# Changing a nanobody against a Mytilus CARD domain-containing protein

Target, a CARD domain-containing protein from Mytilus: MLHTHQIQLQKNYMMFVHGVDCKTDIADHLYQSDVLSTDEKEEICNSALTELESNRILYHILFWKGEDAYTHLLEALKHGEYQDVATEMEKTELSDQEIQLCQIGKYNKV

Starting nanobody, numbered sequentially along its chain: QVQLVESGGGLVQAGGSLRLSCAASGSISRIRWRGWYRQAPGKQRELVAAIDSGGSIFYADSVKGRFTLSRDNAKNTVYLQMNSLKPEDTAVYYCNVLTKSLYWGQGTQVTVSS

All structures and binding effects here are model predictions, untested in the laboratory.

## Design 1: R32→K and S101→I

In the starting nanobody, our first parent, CDR1's R32 lies against target G19, forms a salt bridge with E51 and hydrogen-bonds to Y82. CDR3's S101 grazes target D84. What do lysine and isoleucine do here?

Result: The predicted effect is neutral, and the parent stays. K32 keeps the G19 and E51 contacts, while I101 still only grazes D84. The lost bond to Y82 seems dispensable.

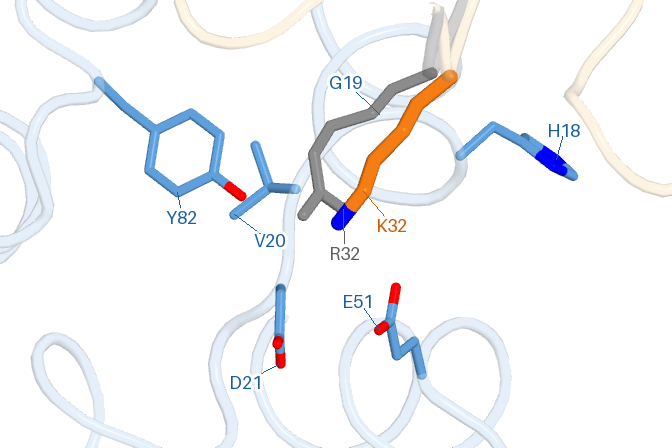
R32→K near target G19, E51 and Y82, with the old side chain gray, the new one orange and target residues blue. The close-ups each come from a single predicted structure, whose polar contacts are dashed; the text goes by what most predictions agree on, which may be fewer bonds.

## Design 2: R32→V and D52→E

R32 reaches target E51, while CDR2's D52 rests against target H18 and hydrogen-bonds to it. How does a short hydrophobic residue fare alongside a longer acid?

Result: This design underperforms badly in silico and has no reliable modelled placement. Valine cannot form the salt bridge, and glutamate may overshoot H18, but either change could be responsible.

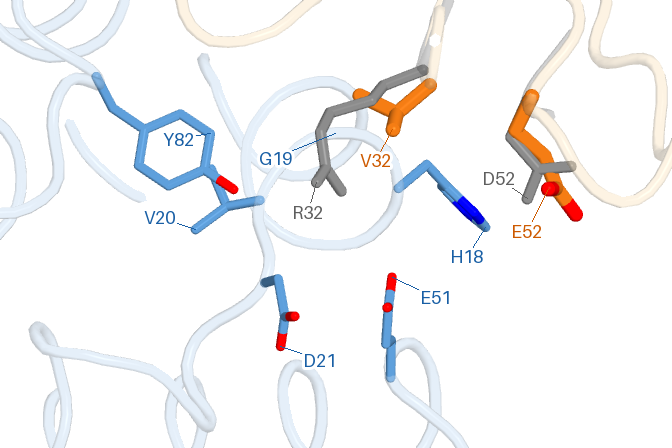
R32→V and D52→E near target H18, G19 and E51.

## Design 3: R32→Y and T99→V

R32 contacts target G19, E51 and Y82, and CDR3's T99 only brushes Y82. What follows from an aromatic ring at 32 and no hydroxyl at 99?

Result: The predicted effect is strongly negative, with the binding position uncertain. A rigid ring may fit poorly against G19, though valine's share is unknown.

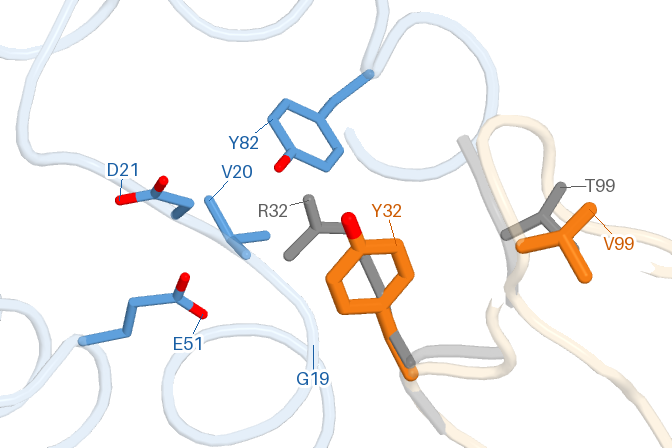
R32→Y and T99→V near target G19, E51 and Y82.

## Design 4: F58→Y and K100→R

CDR2's F58 leans on target M14. CDR3's K100 hydrogen-bonds to the target's G80 backbone and lies along E81 and Y82. Do these conservative changes matter?

Result: In silico the design is about level with the parent, which is kept. Y58 still meets M14, and R100 retains G80 and Y82 but not E81. Preserving the ring and the positive charge probably preserves most of the fit.

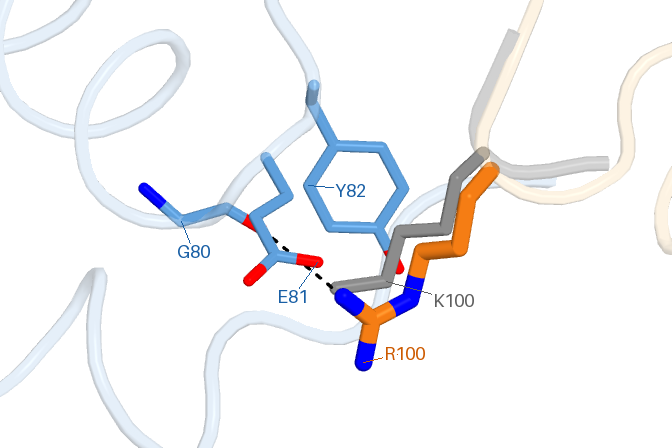
K100→R beside target G80, E81 and Y82.

## Design 5: D52→N and L102→F

D52 bonds to target H18. CDR3's L102 nestles against target M15, D84 and E88, and its backbone hydrogen-bonds to D84. What happens with a neutral amide and a larger hydrophobic group?

Result: The design falls far below the parent in silico, without a dependable docking arrangement. Asparagine may partner H18 less well, or phenylalanine may crowd the neighboring helices.

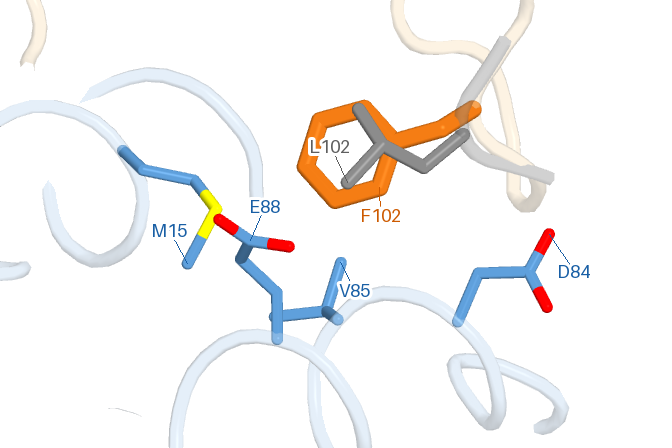
L102→F among target M15, D84, V85 and E88.

## Design 6: R32→K and W33→V

R32 pairs with target E51, and its CDR1 neighbor W33 covers target M14, M15 and H18. How does lysine combine with a much smaller residue at 33?

Result: The predicted effect is sharply negative, and the model cannot place the binder confidently. Since design 1 tolerates K32, suspicion falls on valine, which probably leaves the methionines poorly covered.

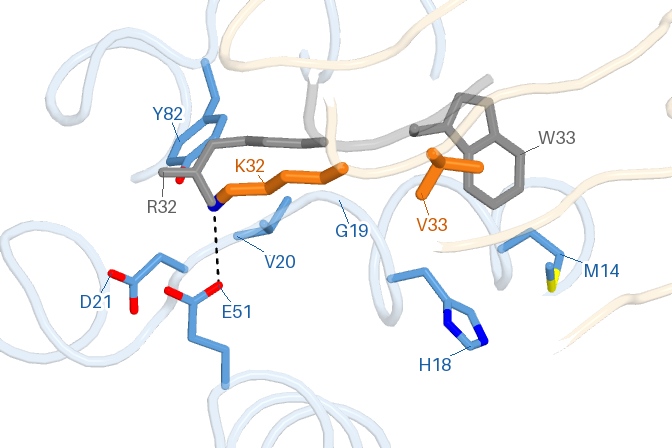
R32→K and W33→V near target M14, H18, G19 and E51.

## Design 7: S56→L and L102→Y

CDR2's S56 has no consistent contact with the target, whereas L102 sits against target M15, D84 and E88. What does enlarging both do?

Result: The design underperforms by a wide margin in silico, with no trustworthy complex. This second setback with a ring at 102 suggests limited room there, although L56 may contribute.

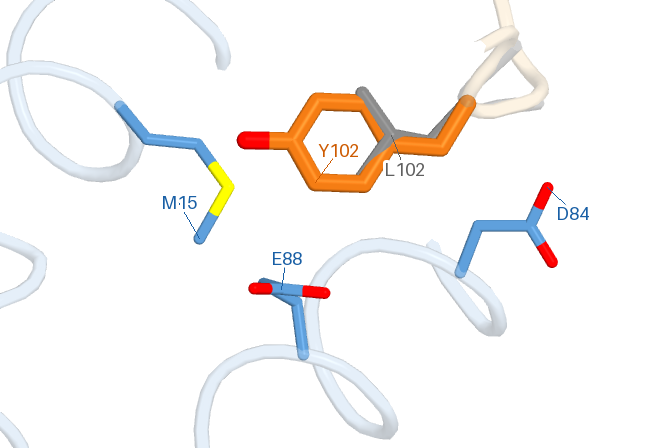
L102→Y beside target M15, D84 and E88.

## Design 8: L98→W and T99→V

CDR3's L98 fits against target G19 and V85, and T99 skims target Y82. What is the effect of a large ring next to a valine?

Result: A strongly negative effect is predicted, and the binder's position is unresolved. Tryptophan may be too bulky between G19 and V85. However, V99 also appears in design 3 and could harm both designs.

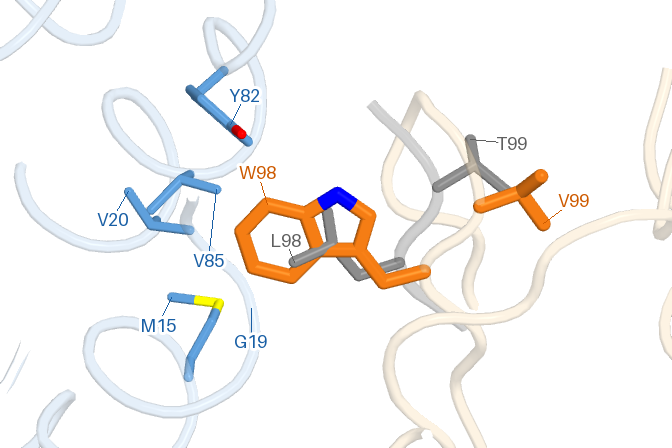
L98→W and T99→V near target G19, Y82 and V85.

## Design 9: D52→L and L102→P

D52 hydrogen-bonds to target H18, and L102's backbone does so to target D84. How do leucine and proline serve in their places?

Result: This pair greatly underperforms in silico, leaving no convincing placement. Leucine's side chain cannot hydrogen-bond and proline lacks a backbone NH, so both polar links may be at risk.

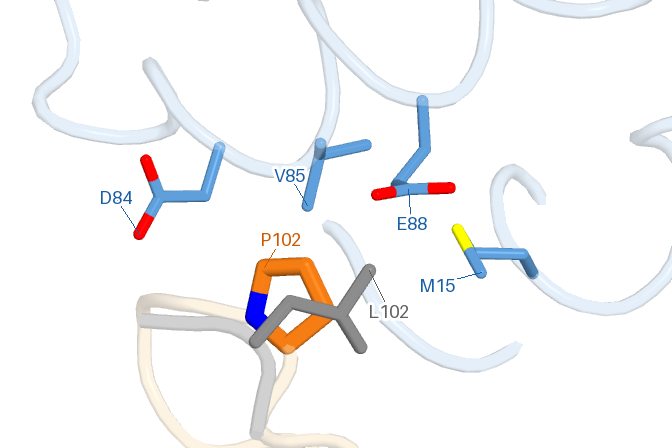
L102→P among target M15, D84, V85 and E88.

## Design 10: D52→N and L102→D

D52 engages target H18, and L102 touches target M15, D84 and E88. What if the binder loses an acid at 52 and gains one at 102?

Result: The predicted effect is heavily negative, and the geometry is uncertain. D102 would put negative charge beside two target acids and remove hydrophobic cover from M15. N52 may add to the loss.

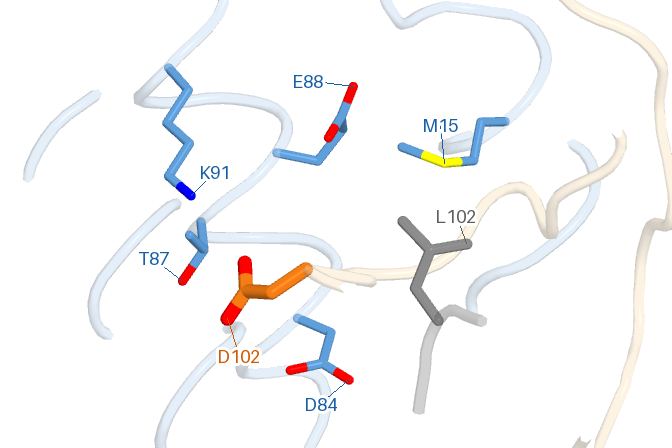
L102→D, overlaid on the parent's pose, near target M15, D84 and E88.

## Design 11: R32→Y and D52→N

R32 lies on target G19 and pairs with E51, while D52 meets target H18. How does neutralizing both charges play out?

Result: Far behind the parent in silico, the design has no secure placement. Both changes have appeared only in poorly faring pairs, so a ring at 32 and a weaker H18 partner both remain plausible causes.

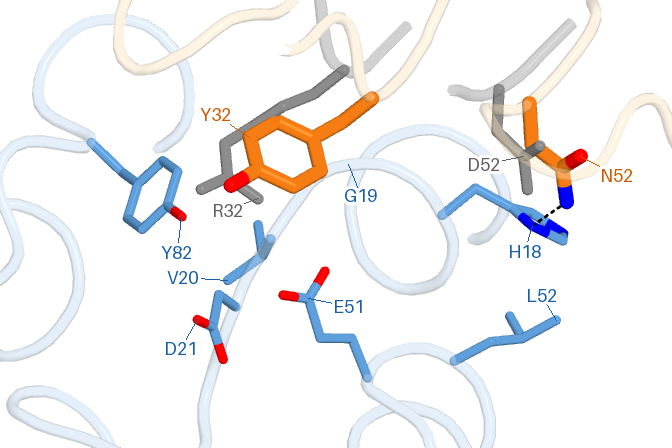
R32→Y and D52→N near target H18, G19 and E51.

## Design 12: R32→K and L98→F

R32 and L98 both touch target G19, and L98 also meets V85. What do lysine and phenylalanine make of this patch?

Result: The predicted effect is markedly negative, with no well-defined complex. Because K32 is tolerated in design 1, F98 is the likelier cause. Like design 8, this suggests a space suited to leucine and too tight for a ring.

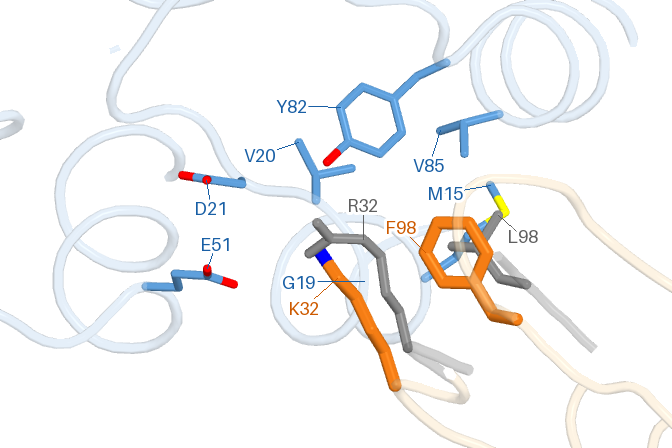
R32→K and L98→F near target G19, E51 and V85.

## Design 13: R32→L and W33→Y

R32 forms polar links to target E51 and Y82, and W33 spans target M14, M15 and H18. How does leucine pair with a smaller aromatic ring?

Result: The design underperforms severely in silico, and its binding arrangement is unclear. Leucine may suit the polar surroundings of position 32 poorly. This pair cannot reveal what tyrosine does alone.

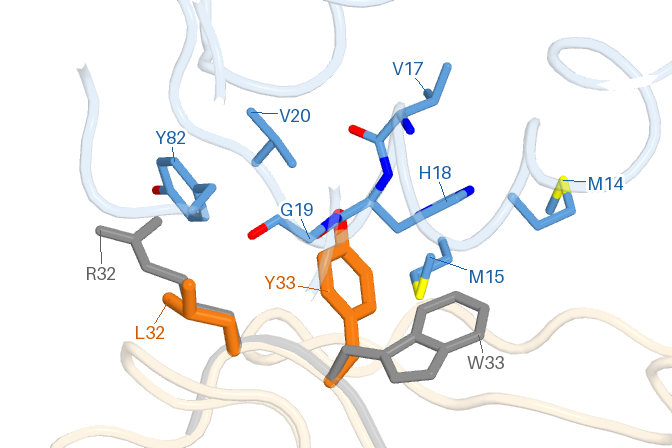
W33→Y and R32→L, overlaid on the parent's pose, near target M14, M15, H18 and G19.

## Design 14: R32→H and W33→I

R32 rests on target G19, next to W33 on target M14, M15 and H18. What happens when 32 gains a ring and 33 loses its own?

Result: A large negative effect is predicted, again without a reliable placement. Isoleucine, like valine, may lack the flat surface to cover the methionines, and histidine could also fit poorly.

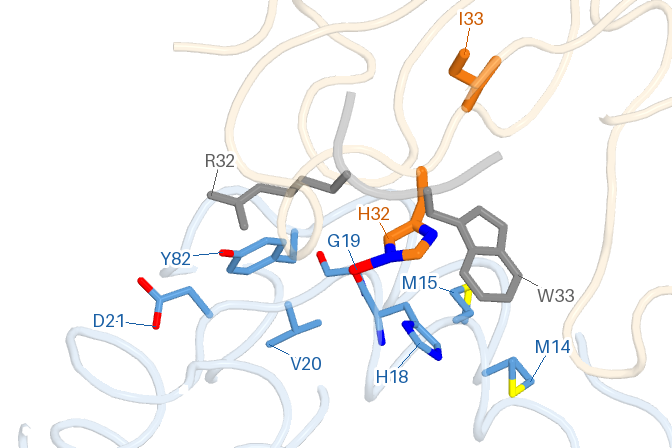
R32→H and W33→I near target M14, M15, H18 and G19.

## Design 15: R32→K and K100→N

R32 pairs with target E51, and K100 stretches along target E81 and Y82 to the G80 backbone. How does lysine at 32 fare with a short amide at 100?

Result: The predicted effect is negative, though less so than the earlier losses, and the placement is doubtful. With K32 tolerated before, the likelier explanation is that asparagine lacks the reach and charge for this site.

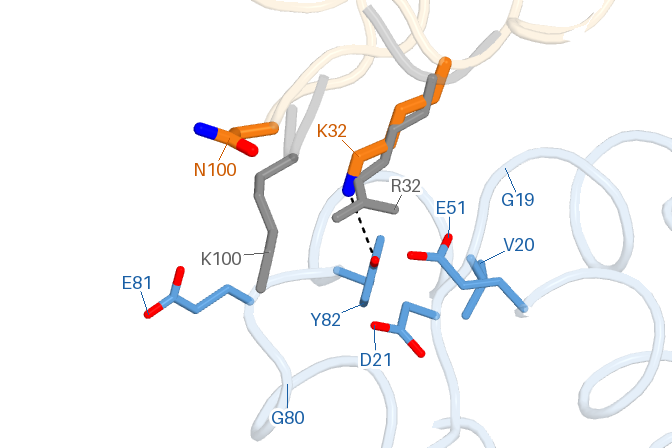
R32→K and K100→N near target E51, G80, E81 and Y82.

## Design 16: R32→F and D52→H

R32 and D52 touch the adjacent target residues G19 and H18, respectively. What do two rings do here?

Result: In silico the design underperforms drastically, and no arrangement is dependable. The rings may crowd this stretch of helix, and histidine lacks the acid that partners H18.

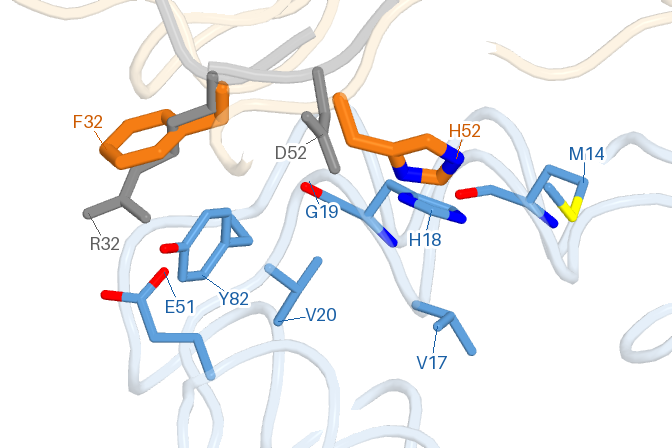
R32→F and D52→H, overlaid on the parent's pose, near target H18, G19 and E51.

## Design 17: W33→Y and K100→R

W33 covers target M14, M15 and H18, while K100 contacts target G80, E81 and Y82. What comes of changing each within its chemical family?

Result: The design strongly outperforms the parent in silico and replaces it, carrying both changes forward. Y33 keeps M14 and M15 but lets go of H18. R100 keeps the G80 backbone bond and lies along E81 and Y82.

These contacts do not explain the gain. Y33 may fit the helix more comfortably, but neither change is tested alone. Its tolerance here does point toward L32 as the trouble in design 13.

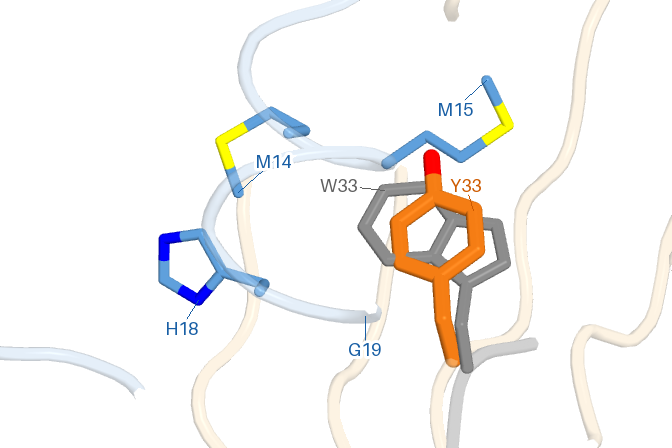
W33→Y beside target M14, M15, H18 and G19.

## Design 18: R32→S and S56→N

In the new parent, R32 rests on target G19, hydrogen-bonds to its backbone and forms a salt bridge with E51. S56 makes no lasting contact. What do serine and asparagine bring?

Result: The predicted effect is positive, and both changes are kept. S32 retains both G19 interactions without the salt bridge, while N56 lightly touches target H18 and L52. A small polar residue apparently suffices at 32, perhaps because binder R30 still pairs with E51. The gain cannot be assigned to either change alone.

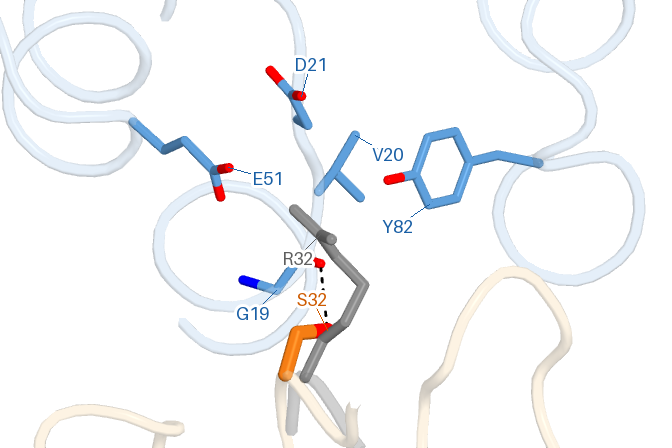
R32→S near target G19, E51 and Y82.

## What this target wants from a binder

Design 18 is the best overall, carrying R32→S, W33→Y, S56→N and K100→R. It far outperforms the starting nanobody in silico, and its interface is modelled with confidence.

Final sequence: QVQLVESGGGLVQAGGSLRLSCAASGSISRISYRGWYRQAPGKQRELVAAIDSGGNIFYADSVKGRFTLSRDNAKNTVYLQMNSLKPEDTAVYYCNVLTRSLYWGQGTQVTVSS

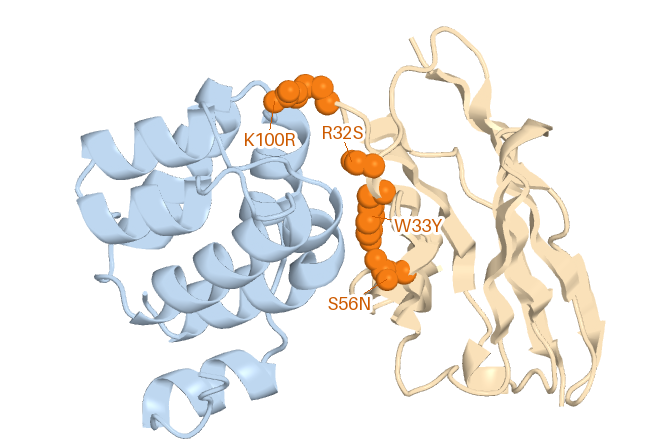
The final complex, with the target pale blue, the binder pale orange and the changed side chains as orange spheres.

The predictions favor hydrophobic cover for target M14 and M15, supplied by an aromatic at binder 33, tyrosine in the best design, together with L47 and F58. They favor leucine at 98 against target G19 and V85, and at 102 against target M15, D84 and E88.

Polar contacts complete the interface. The favored choices are aspartate at 52 for target H18, a long positive side chain at 100 for target G80, E81 and Y82, and a polar residue at 32, where serine can bond to the target's G19 backbone. Three binder positions are never varied, so their importance is untested: R30 pairs with target E51, framework R45 pairs with E88 despite the like-charged K91 nearby, and framework Q44 bonds to K11 and the E93 and L94 backbone.

The predictions disfavor rings or hydrophobic residues at 32, branched aliphatic residues at 33, rings at 98, a short neutral residue at 100, and every replacement tried for D52 or L102. Since all changes come in pairs, each of these warnings remains an inference.